A binder for this site had to solve a mixed chemical problem: cover exposed aromatic side chains while offering partners to the histidines and charged groups that lay among them. Burying a nonpolar surface is generally favorable, but burying a polar group without replacing its hydrogen bonds to water is costly. The target was a Cupin 2 conserved barrel domain-containing protein from Herpotrichiellaceae, and the design was a 93-residue minibinder. All structures and outcomes here were computed, and none was confirmed by experiment.

Target sequence: MSPRPTTSRAQDEKTVRDWGFSHVFTWTDGPNAHYPPHAHSGLTTHLIRRGSMTITYPKDPNPTKETFGVGARIDVPAGKVHEVWMGDEGEFHINTGLQNTCHHLSN

Starting binder: EFLKNIKEFLKLLAKEGGEELDLFDGFSKDDEIKIEVEKNGNASVEISVDGNRLYMRYDKEKKKFDKEFELKSGMTEEEAEERLEKAFKMFMV

Structure prediction before any mutation:
Amino acid sequence: MSPRPTTSRAQDEKTVRDWGFSHVFTWTDGPNAHYPPHAHSGLTTHLIRRGSMTITYPKDPNPTKETFGVGARIDVPAGKVHEVWMGDEGEFHINTGLQNTCHHLSN
Amino acid sequence: EFLKNIKEFLKLLAKEGGEELDLFDGFSKDDEIKIEVEKNGNASVEISVDGNRLYMRYDKEKKKFDKEFELKSGMTEEEAEERLEKAFKMFMV
Repeated sequence: MSPRPTTSRAQDEKTVRDWGFSHVFTWTDGPNAHYPPHAHSGLTTHLIRRGSMTITYPKDPNPTKETFGVGARIDVPAGKVHEVWMGDEGEFHINTGLQNTCHHLSN
Repeated sequence: EFLKNIKEFLKLLAKEGGEELDLFDGFSKDDEIKIEVEKNGNASVEISVDGNRLYMRYDKEKKKFDKEFELKSGMTEEEAEERLEKAFKMFMV
């Protein structure tokens, strides 16, 4: 059974906001969730509250997988293709920070 | 439960309002997510995956949600929600 977070959801969300992210959301994933290669239009961050996240950058010349545990901060630059696996534990809680980027509709 | 997470996300975006936001991610030919925060602070999300579509908009002033949900023929609502949830999580990850 996965350990419970030691910091509150509100504390973790504040941490991510203090890093400079304007849109912060906490959510839960299932065991062994897999996210195929994809990219986002803006910088994203993840603070691992419970469990682990494994990430790789398949477009890098010599891609490697790296696994991050509770308390880790994982930033993915805008446009960078990445692939993610969640650990084999039960629930995960991930704080995702969205950074406000250039508006496509402005001017 | 799935819709609850989307509603909380939209309320958060609307609460942070004052800045426009227009994010779009395409996962494959037919799978996409679009997130908007309008100048007036209203927030919306539209998710399309495997022939299923969810649109939800939060009206900040009225504090009400508008929802459109289109289910792929032959798929149960539970199956469709699972795939829409996965698409939403793909955007967040």

Each round mutated the running best, and only improvements were carried forward. Residues belong to the binder unless marked as the target's.

Round 1 tried V49→S/R83→A, which the calculation disfavored. Neither position, in strand 2 and helix 2 respectively, touched the target consistently before or after. Even so, the binder shifted, taking K86 off target Y35 and M92 off target T96. The effect was presumably indirect, perhaps passing through the binder's own fold.

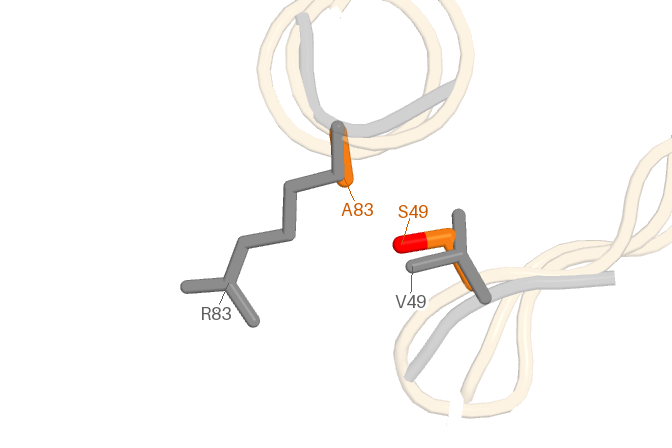
V49→S/R83→A with the old binder overlaid on the new pose, old side chains gray and new ones orange; target residues, blue in close-ups, are too distant to appear. The close-ups each come from a single predicted structure, whose polar contacts are dashed; a bond that most other predictions lack is treated as absent in the text.

In round 2, L12→M/L21→F/F27→L/K86→H was predicted to stabilize the complex and became the running best. In helix 1, the flexible M12 kept leucine's contact with target F25 and also reached target H23, which L13 released. The loop residue F21 still lay against target H23, while position 27 stayed clear of the interface. Like the lysine before it, H86 hydrogen-bonded to the backbone of target H34 and rested on target Y35. The backbones of G17 and D22 gained hydrogen bonds to target H23 and S41, respectively. No single mutation could be credited.

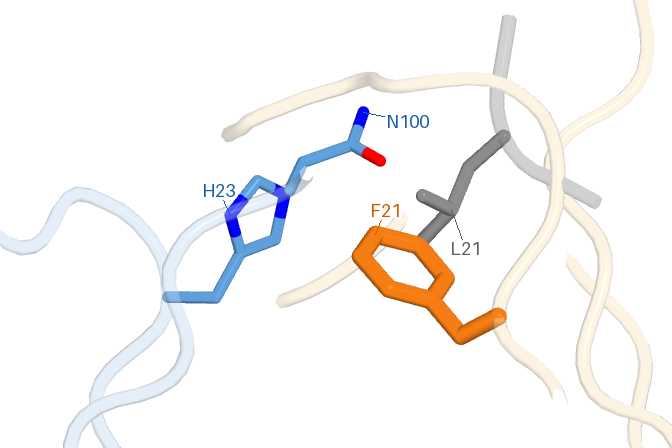
L21→F near target H23 and N100, with the old binder overlaid on the new pose.

With E8→D/K89→A in round 3, the modelled interaction got weaker. E8 in helix 1 had formed a salt bridge with target R9, and K89 in helix 2 another with target D29. The shorter D8 lay against target F25 instead, and A89 kept only the packing on target W27 and Y35. Losing the charge pairs was a plausible cause, though their shares could not be separated.

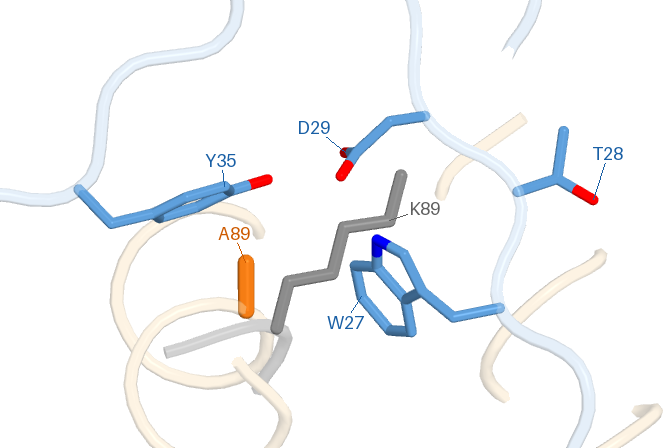
K89→A beside target W27, T28, D29 and Y35.

Round 4 introduced E8→Q/K89→R and was predicted to destabilize the complex. The neutral Q8 had no lasting partner, and the binder moved. R89 retained the positive charge and the contact with target Y35, yet lost target W27 and D29. Charge alone therefore seemed insufficient, possibly because arginine's broad, flat end fitted differently from lysine's compact one.

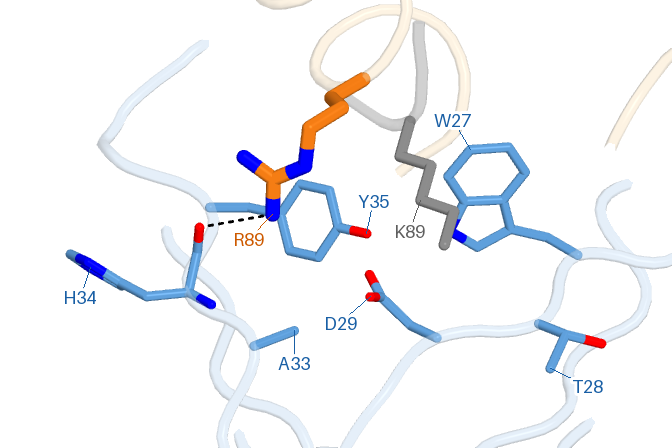
K89→R among target W27, D29, H34 and Y35.

The calculation favored round 5's E1→S/N5→L, and both mutations were kept. Position 1 made no regular contact in either form. In helix 1, N5 had only grazed target F25, whereas L5 packed against the ring, making nonpolar burial the likelier explanation. At the other end of the chain, V93 gained contacts with target H46 and M53. The improvement came despite several losses, including the salt bridge from E8 to target R9, which suggested that this pair was dispensable.

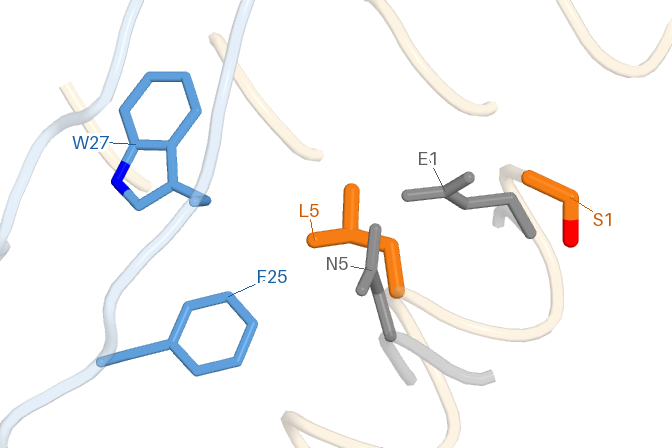
E1→S/N5→L with target F25 and W27.

Round 6, L5→I/F24→Q/L27→I/M90→S, weakened the modelled interaction. I5 still met target F25, and loop positions 24 and 27 remained without steady partners. In helix 2, S90 preserved the contact with target Y35 and the backbone hydrogen bond to target H38, but no longer packed against that histidine, probably because it was too short. F21 also came away from target H23.

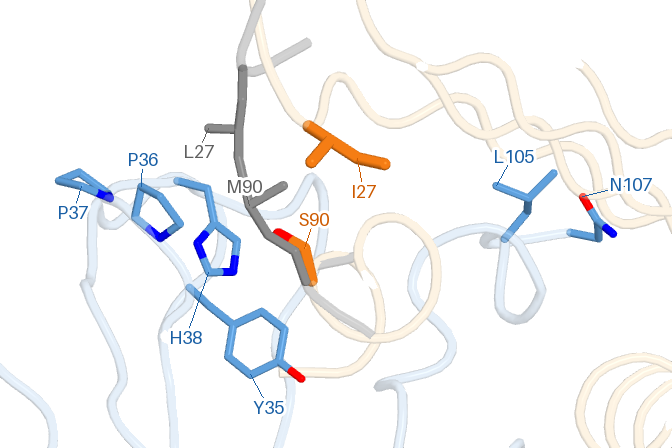
M90→S/L27→I with target Y35, P36, H38 and L105.

L5→F/L23→V, in round 7, was disfavored. F5 reached target W27 as well as target F25, the previously unengaged loop position 23 brushed target A39, and F91 gained target L98. These added contacts did not explain the result: touching more of the target was no guarantee of a better prediction.

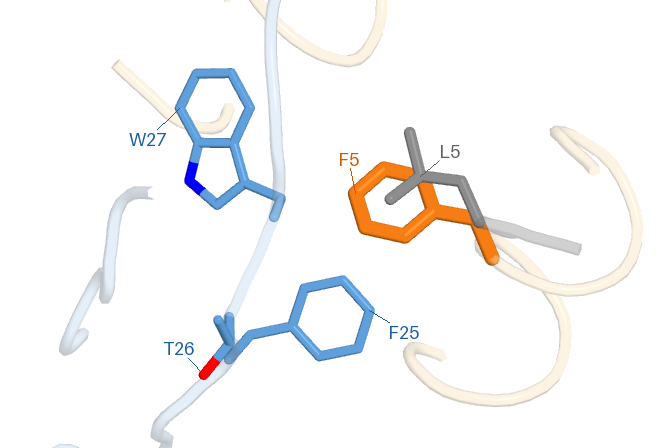
L5→F beside target F25, T26 and W27.

Round 8 combined L5→W/F9→I/L27→Y/V93→S and was predicted to destabilize the complex. W5 lay on target W27 in place of target F25, which I9 still touched, and Y27 found no partner. The terminal S93 kept its backbone hydrogen bonds to target H46 and H82 and added a bond to target H38, but gave up valine's packing against target H46, M53 and V84. A hydroxyl may have been poor compensation in this partly nonpolar pocket.

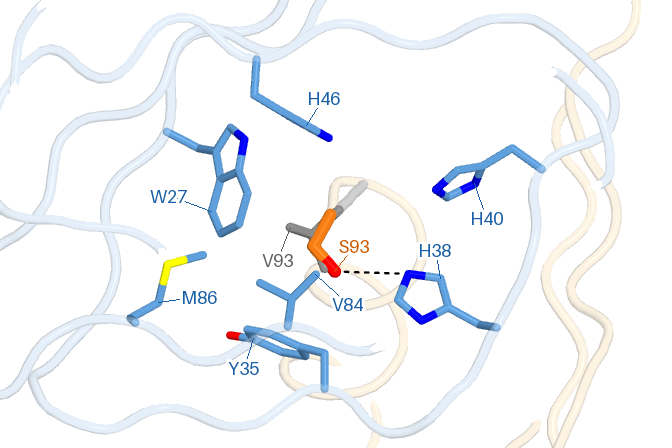
V93→S among target W27, Y35, H38, H46 and V84.

In round 9, E8→I/L13→I/E16→L/V93→A was strongly disfavored. No reliable placement of the binder emerged, so the new contacts could not be read. Previously, E8 had rested on target F25, E16 and more faintly L13 had touched target H23, and V93 had occupied its pocket. Alanine may have underfilled that pocket, but the helix 1 mutations could equally have been responsible.

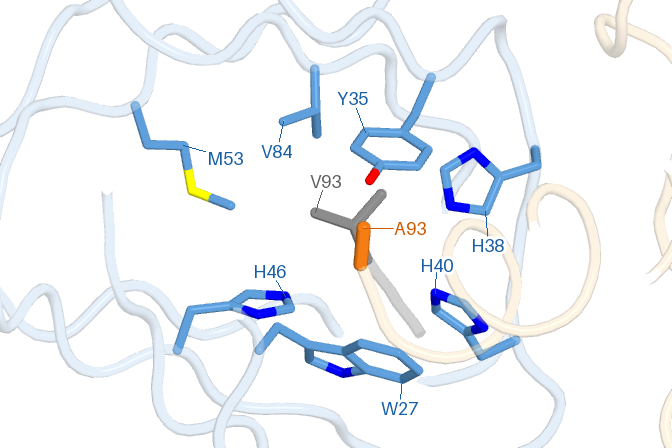
V93→A with target W27, Y35, H46, M53 and V84.

Round 10's E16→D/L23→V/F24→Y/D25→E left the modelled interaction essentially unchanged and was not kept. The shorter D16 only skimmed target S22 and H23. In the loop, V23 met target C102, Y24 stayed unengaged, and position 25 traded packing on target L105 for packing and a hydrogen bond with target H40. Those gains may have offset the looser contact at position 16 and the separation of V93 from target M53.

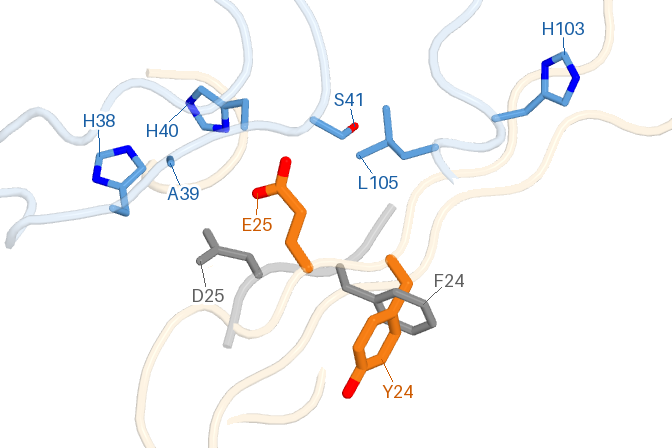
D25→E/F24→Y near target H38, A39, H40 and L105.

The modelled interaction became much weaker with D25→L/K89→I in round 11. L25 left target L105 and merely grazed target H38 and A39. I89 still lay against target W27 and Y35, but a hydrocarbon could not reproduce lysine's salt bridge to target D29 or its hydrogen bond to the backbone of target T28. Contacts from E8, E16 and V93 also lapsed. As in round 3, packing alone appeared inadequate at position 89.

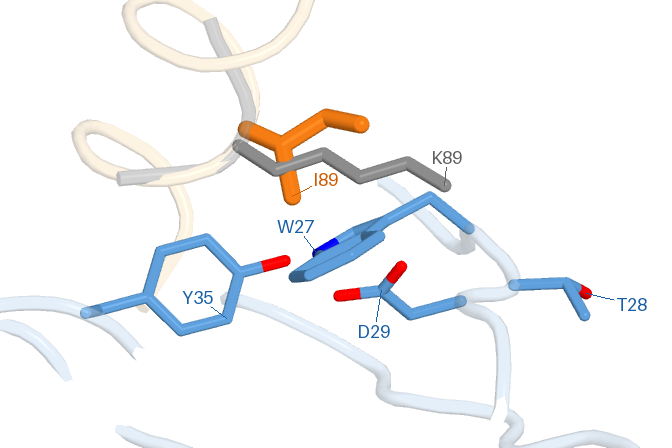
K89→I beside target W27, T28, D29 and Y35.

Round 12 tested E8→M/E16→Y/M92→F/V93→Y, which was predicted to destabilize the complex greatly. M8 stayed on target F25, while position 16 moved from target H23 to target R17. At the end of helix 2, F92 held target W27 but lost methionine's contacts with target F25 and T96. Y93 reached target D29 and M86 while abandoning target H46, M53 and V84. The binder shifted, as might be expected if the rings were too bulky for the original fit.

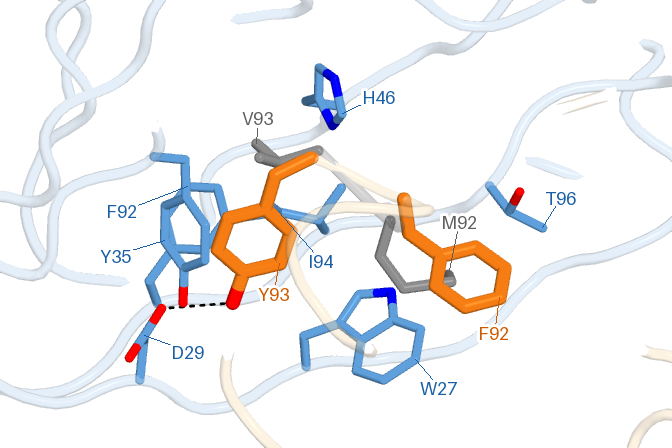
V93→Y/M92→F among target W27, D29, Y35, H46 and T96.

F9→I/E16→V/L23→F/H86→Y followed in round 13 and was heavily disfavored. I9 kept target F25, V16 slipped off target H23, and F23 found target A39. Y86 rested on target P36, without histidine's hydrogen bond to the backbone of target H34 or its packing on target Y35. The binder moved, and L5 and E8 both left target F25, so the damage was probably spread over both helices.

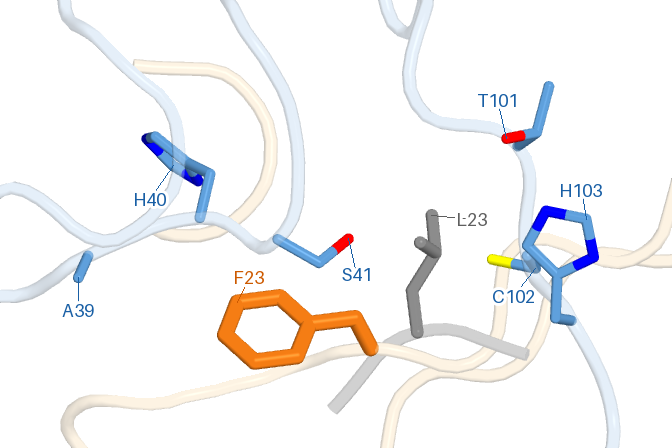
L23→F near target A39, H40, S41 and C102.

In round 14, L5→M/F24→V made no appreciable difference to the calculation, and the running best stood. M5 spanned target F25 and W27, V24 gained a contact with target H38, and M90 regained target P36. Methionine thus looked like a tolerable substitute for leucine at position 5, at least alongside V24.

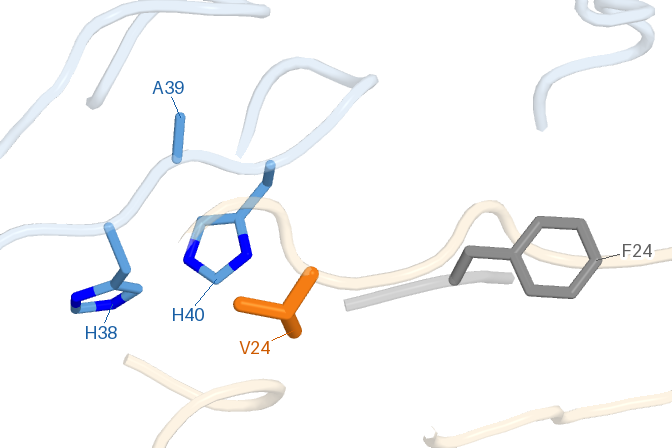
F24→V near target H38, A39 and H40, with the old binder overlaid on the new pose.

Round 15 brought F9→M/L23→E, and the modelled interaction weakened. M9 still touched target F25, but L5 and E8 lost that ring, and E23 only brushed target S41. Phenylalanine at position 9 may have helped to seat helix 1. The salt bridge between E8 and target R9 returned without rescuing the design.

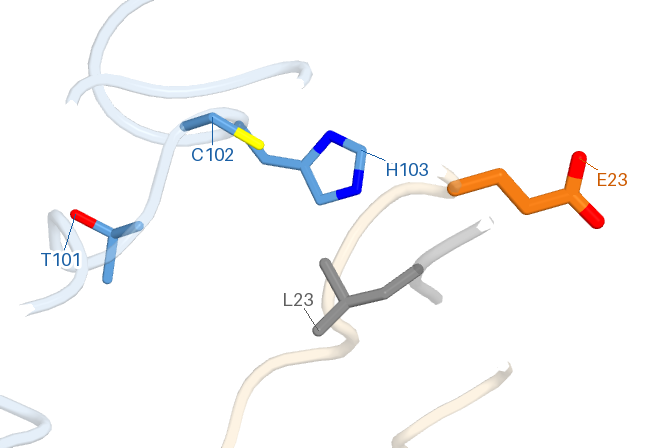
L23→E beside target T101, C102 and H103.

For L23→M/K89→A in round 16, the prediction was a large destabilization. Position 23 had no steady partner before or after, which pointed toward position 89. Alanine kept the packing on target W27 and Y35 but lost the polar links to target T28 and D29. V93 also lost its packing on target W27, H46 and M53, suggesting that lysine helped to hold the nearby terminus in place.

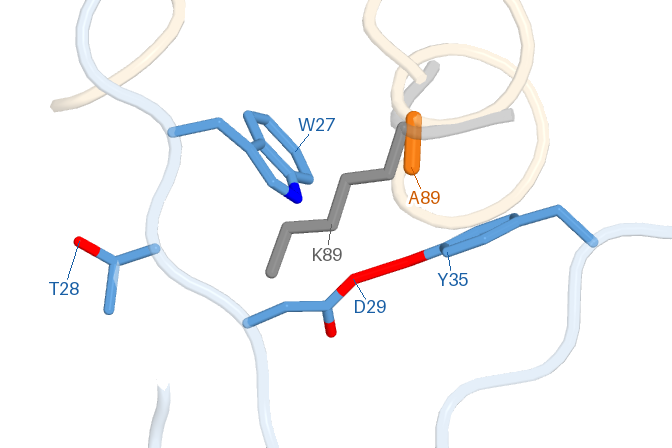
K89→A with target W27, T28, D29 and Y35.

Round 17 restored starting residues through L5→N/M12→L/L27→F/H86→K and was strongly disfavored. N5 lost target F25, position 12 moved from target H23 to target F25, and F27 remained out of contact. In the shifted complex, K86 engaged neither target H34 nor target Y35, although it had reached both in the starting design. The result supported the earlier mutations as a group and showed how a residue's contacts could depend on its surroundings.

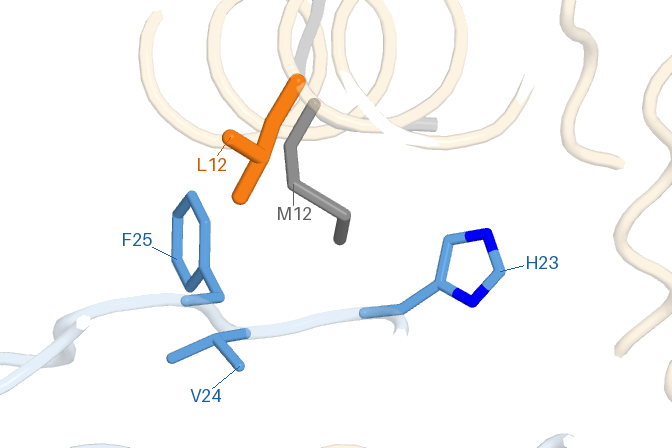
M12→L beside target H23, V24 and F25.

With F9→V/K89→Y, round 18 gave a far weaker modelled interaction, and the binder could not be placed with confidence. The mutations removed a ring that had rested on target F25 and the charge that had paired with target D29. Either loss could have mattered, but there were no trustworthy new contacts to distinguish them.

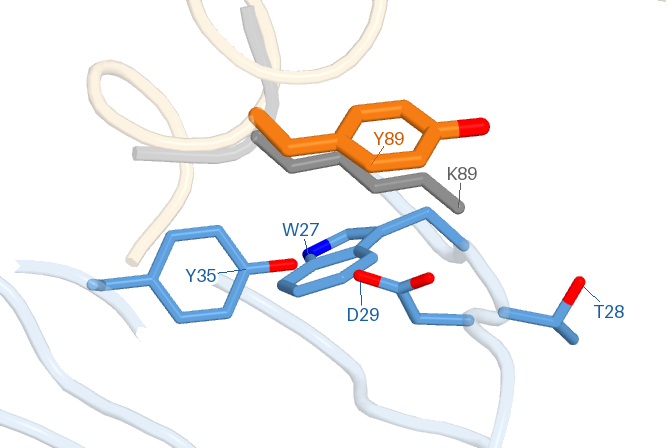
K89→Y with target W27, T28, D29 and Y35.

In round 19, E19→F/E32→S strengthened the modelled interaction and became the running best. Position 32, in strand 1, stayed away from the target. In the loop, E19 had lain against target N100, whereas F19 packed on target H23 and L98, a ring and an aliphatic side chain well suited to phenylalanine. The neighboring backbone gained hydrogen bonds, from G18 to target H23 and N100 and from E20 to target N100. Although F21 left target H23 and V93 left target M53, a better-seated loop probably outweighed those losses.

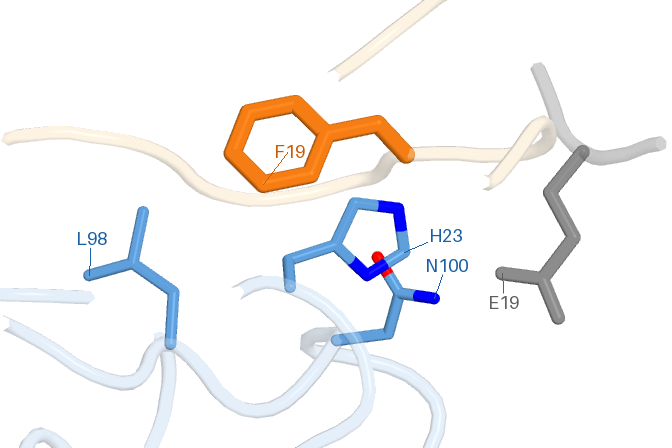
E19→F with target H23, L98 and N100, and the old binder overlaid on the new pose.

That design was the overall best, carrying E1→S/N5→L/L12→M/E19→F/L21→F/F27→L/E32→S/K86→H. The calculation favored it far above the start and predicted its interface with confidence.

Final binder: SFLKLIKEFLKMLAKEGGFEFDLFDGLSKDDSIKIEVEKNGNASVEISVDGNRLYMRYDKEKKKFDKEFELKSGMTEEEAEERLEHAFKMFMV

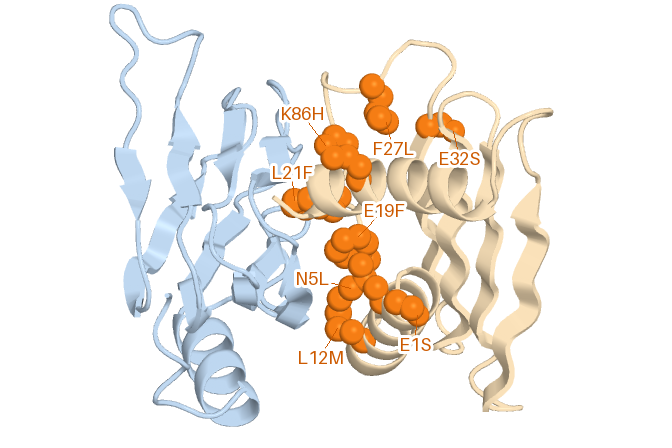
The whole final complex, with the target pale blue, the binder pale orange and side chains that differ from the start as orange spheres.

Because every round changed several residues, the preferences of this target remained inferences. The clearest lay at the binder's C-terminal end. The predictions favored lysine at 89, whose hydrocarbon stem could lie on target W27 and Y35 while its charged tip reached target T28 and D29. They also favored a compact nonpolar valine at 93, with its backbone bonded to target H46 and H82. Flexible methionines at 90 and 92 and a hydrogen-bonding histidine at 86 completed that patch.

On helix 1, the predictions favored covering target F25 with phenylalanine at 9 and leucine, or possibly methionine, at 5, while M12 and E16 lay against target H23. In the following loop they favored aromatic residues at 19 and 21 around target L98, with the backbone free to bond to target H23, A39, S41, N100 and T101.

The calculations argued against replacing K89, even with arginine, and against making position 93 smaller, polar or much larger. Designs that shortened M90, replaced F9 or put rings at 5 or 92 also fared worse. Across these rounds, the predictions favored preserving the fit and the polar partners of these anchors over simply adding contacts.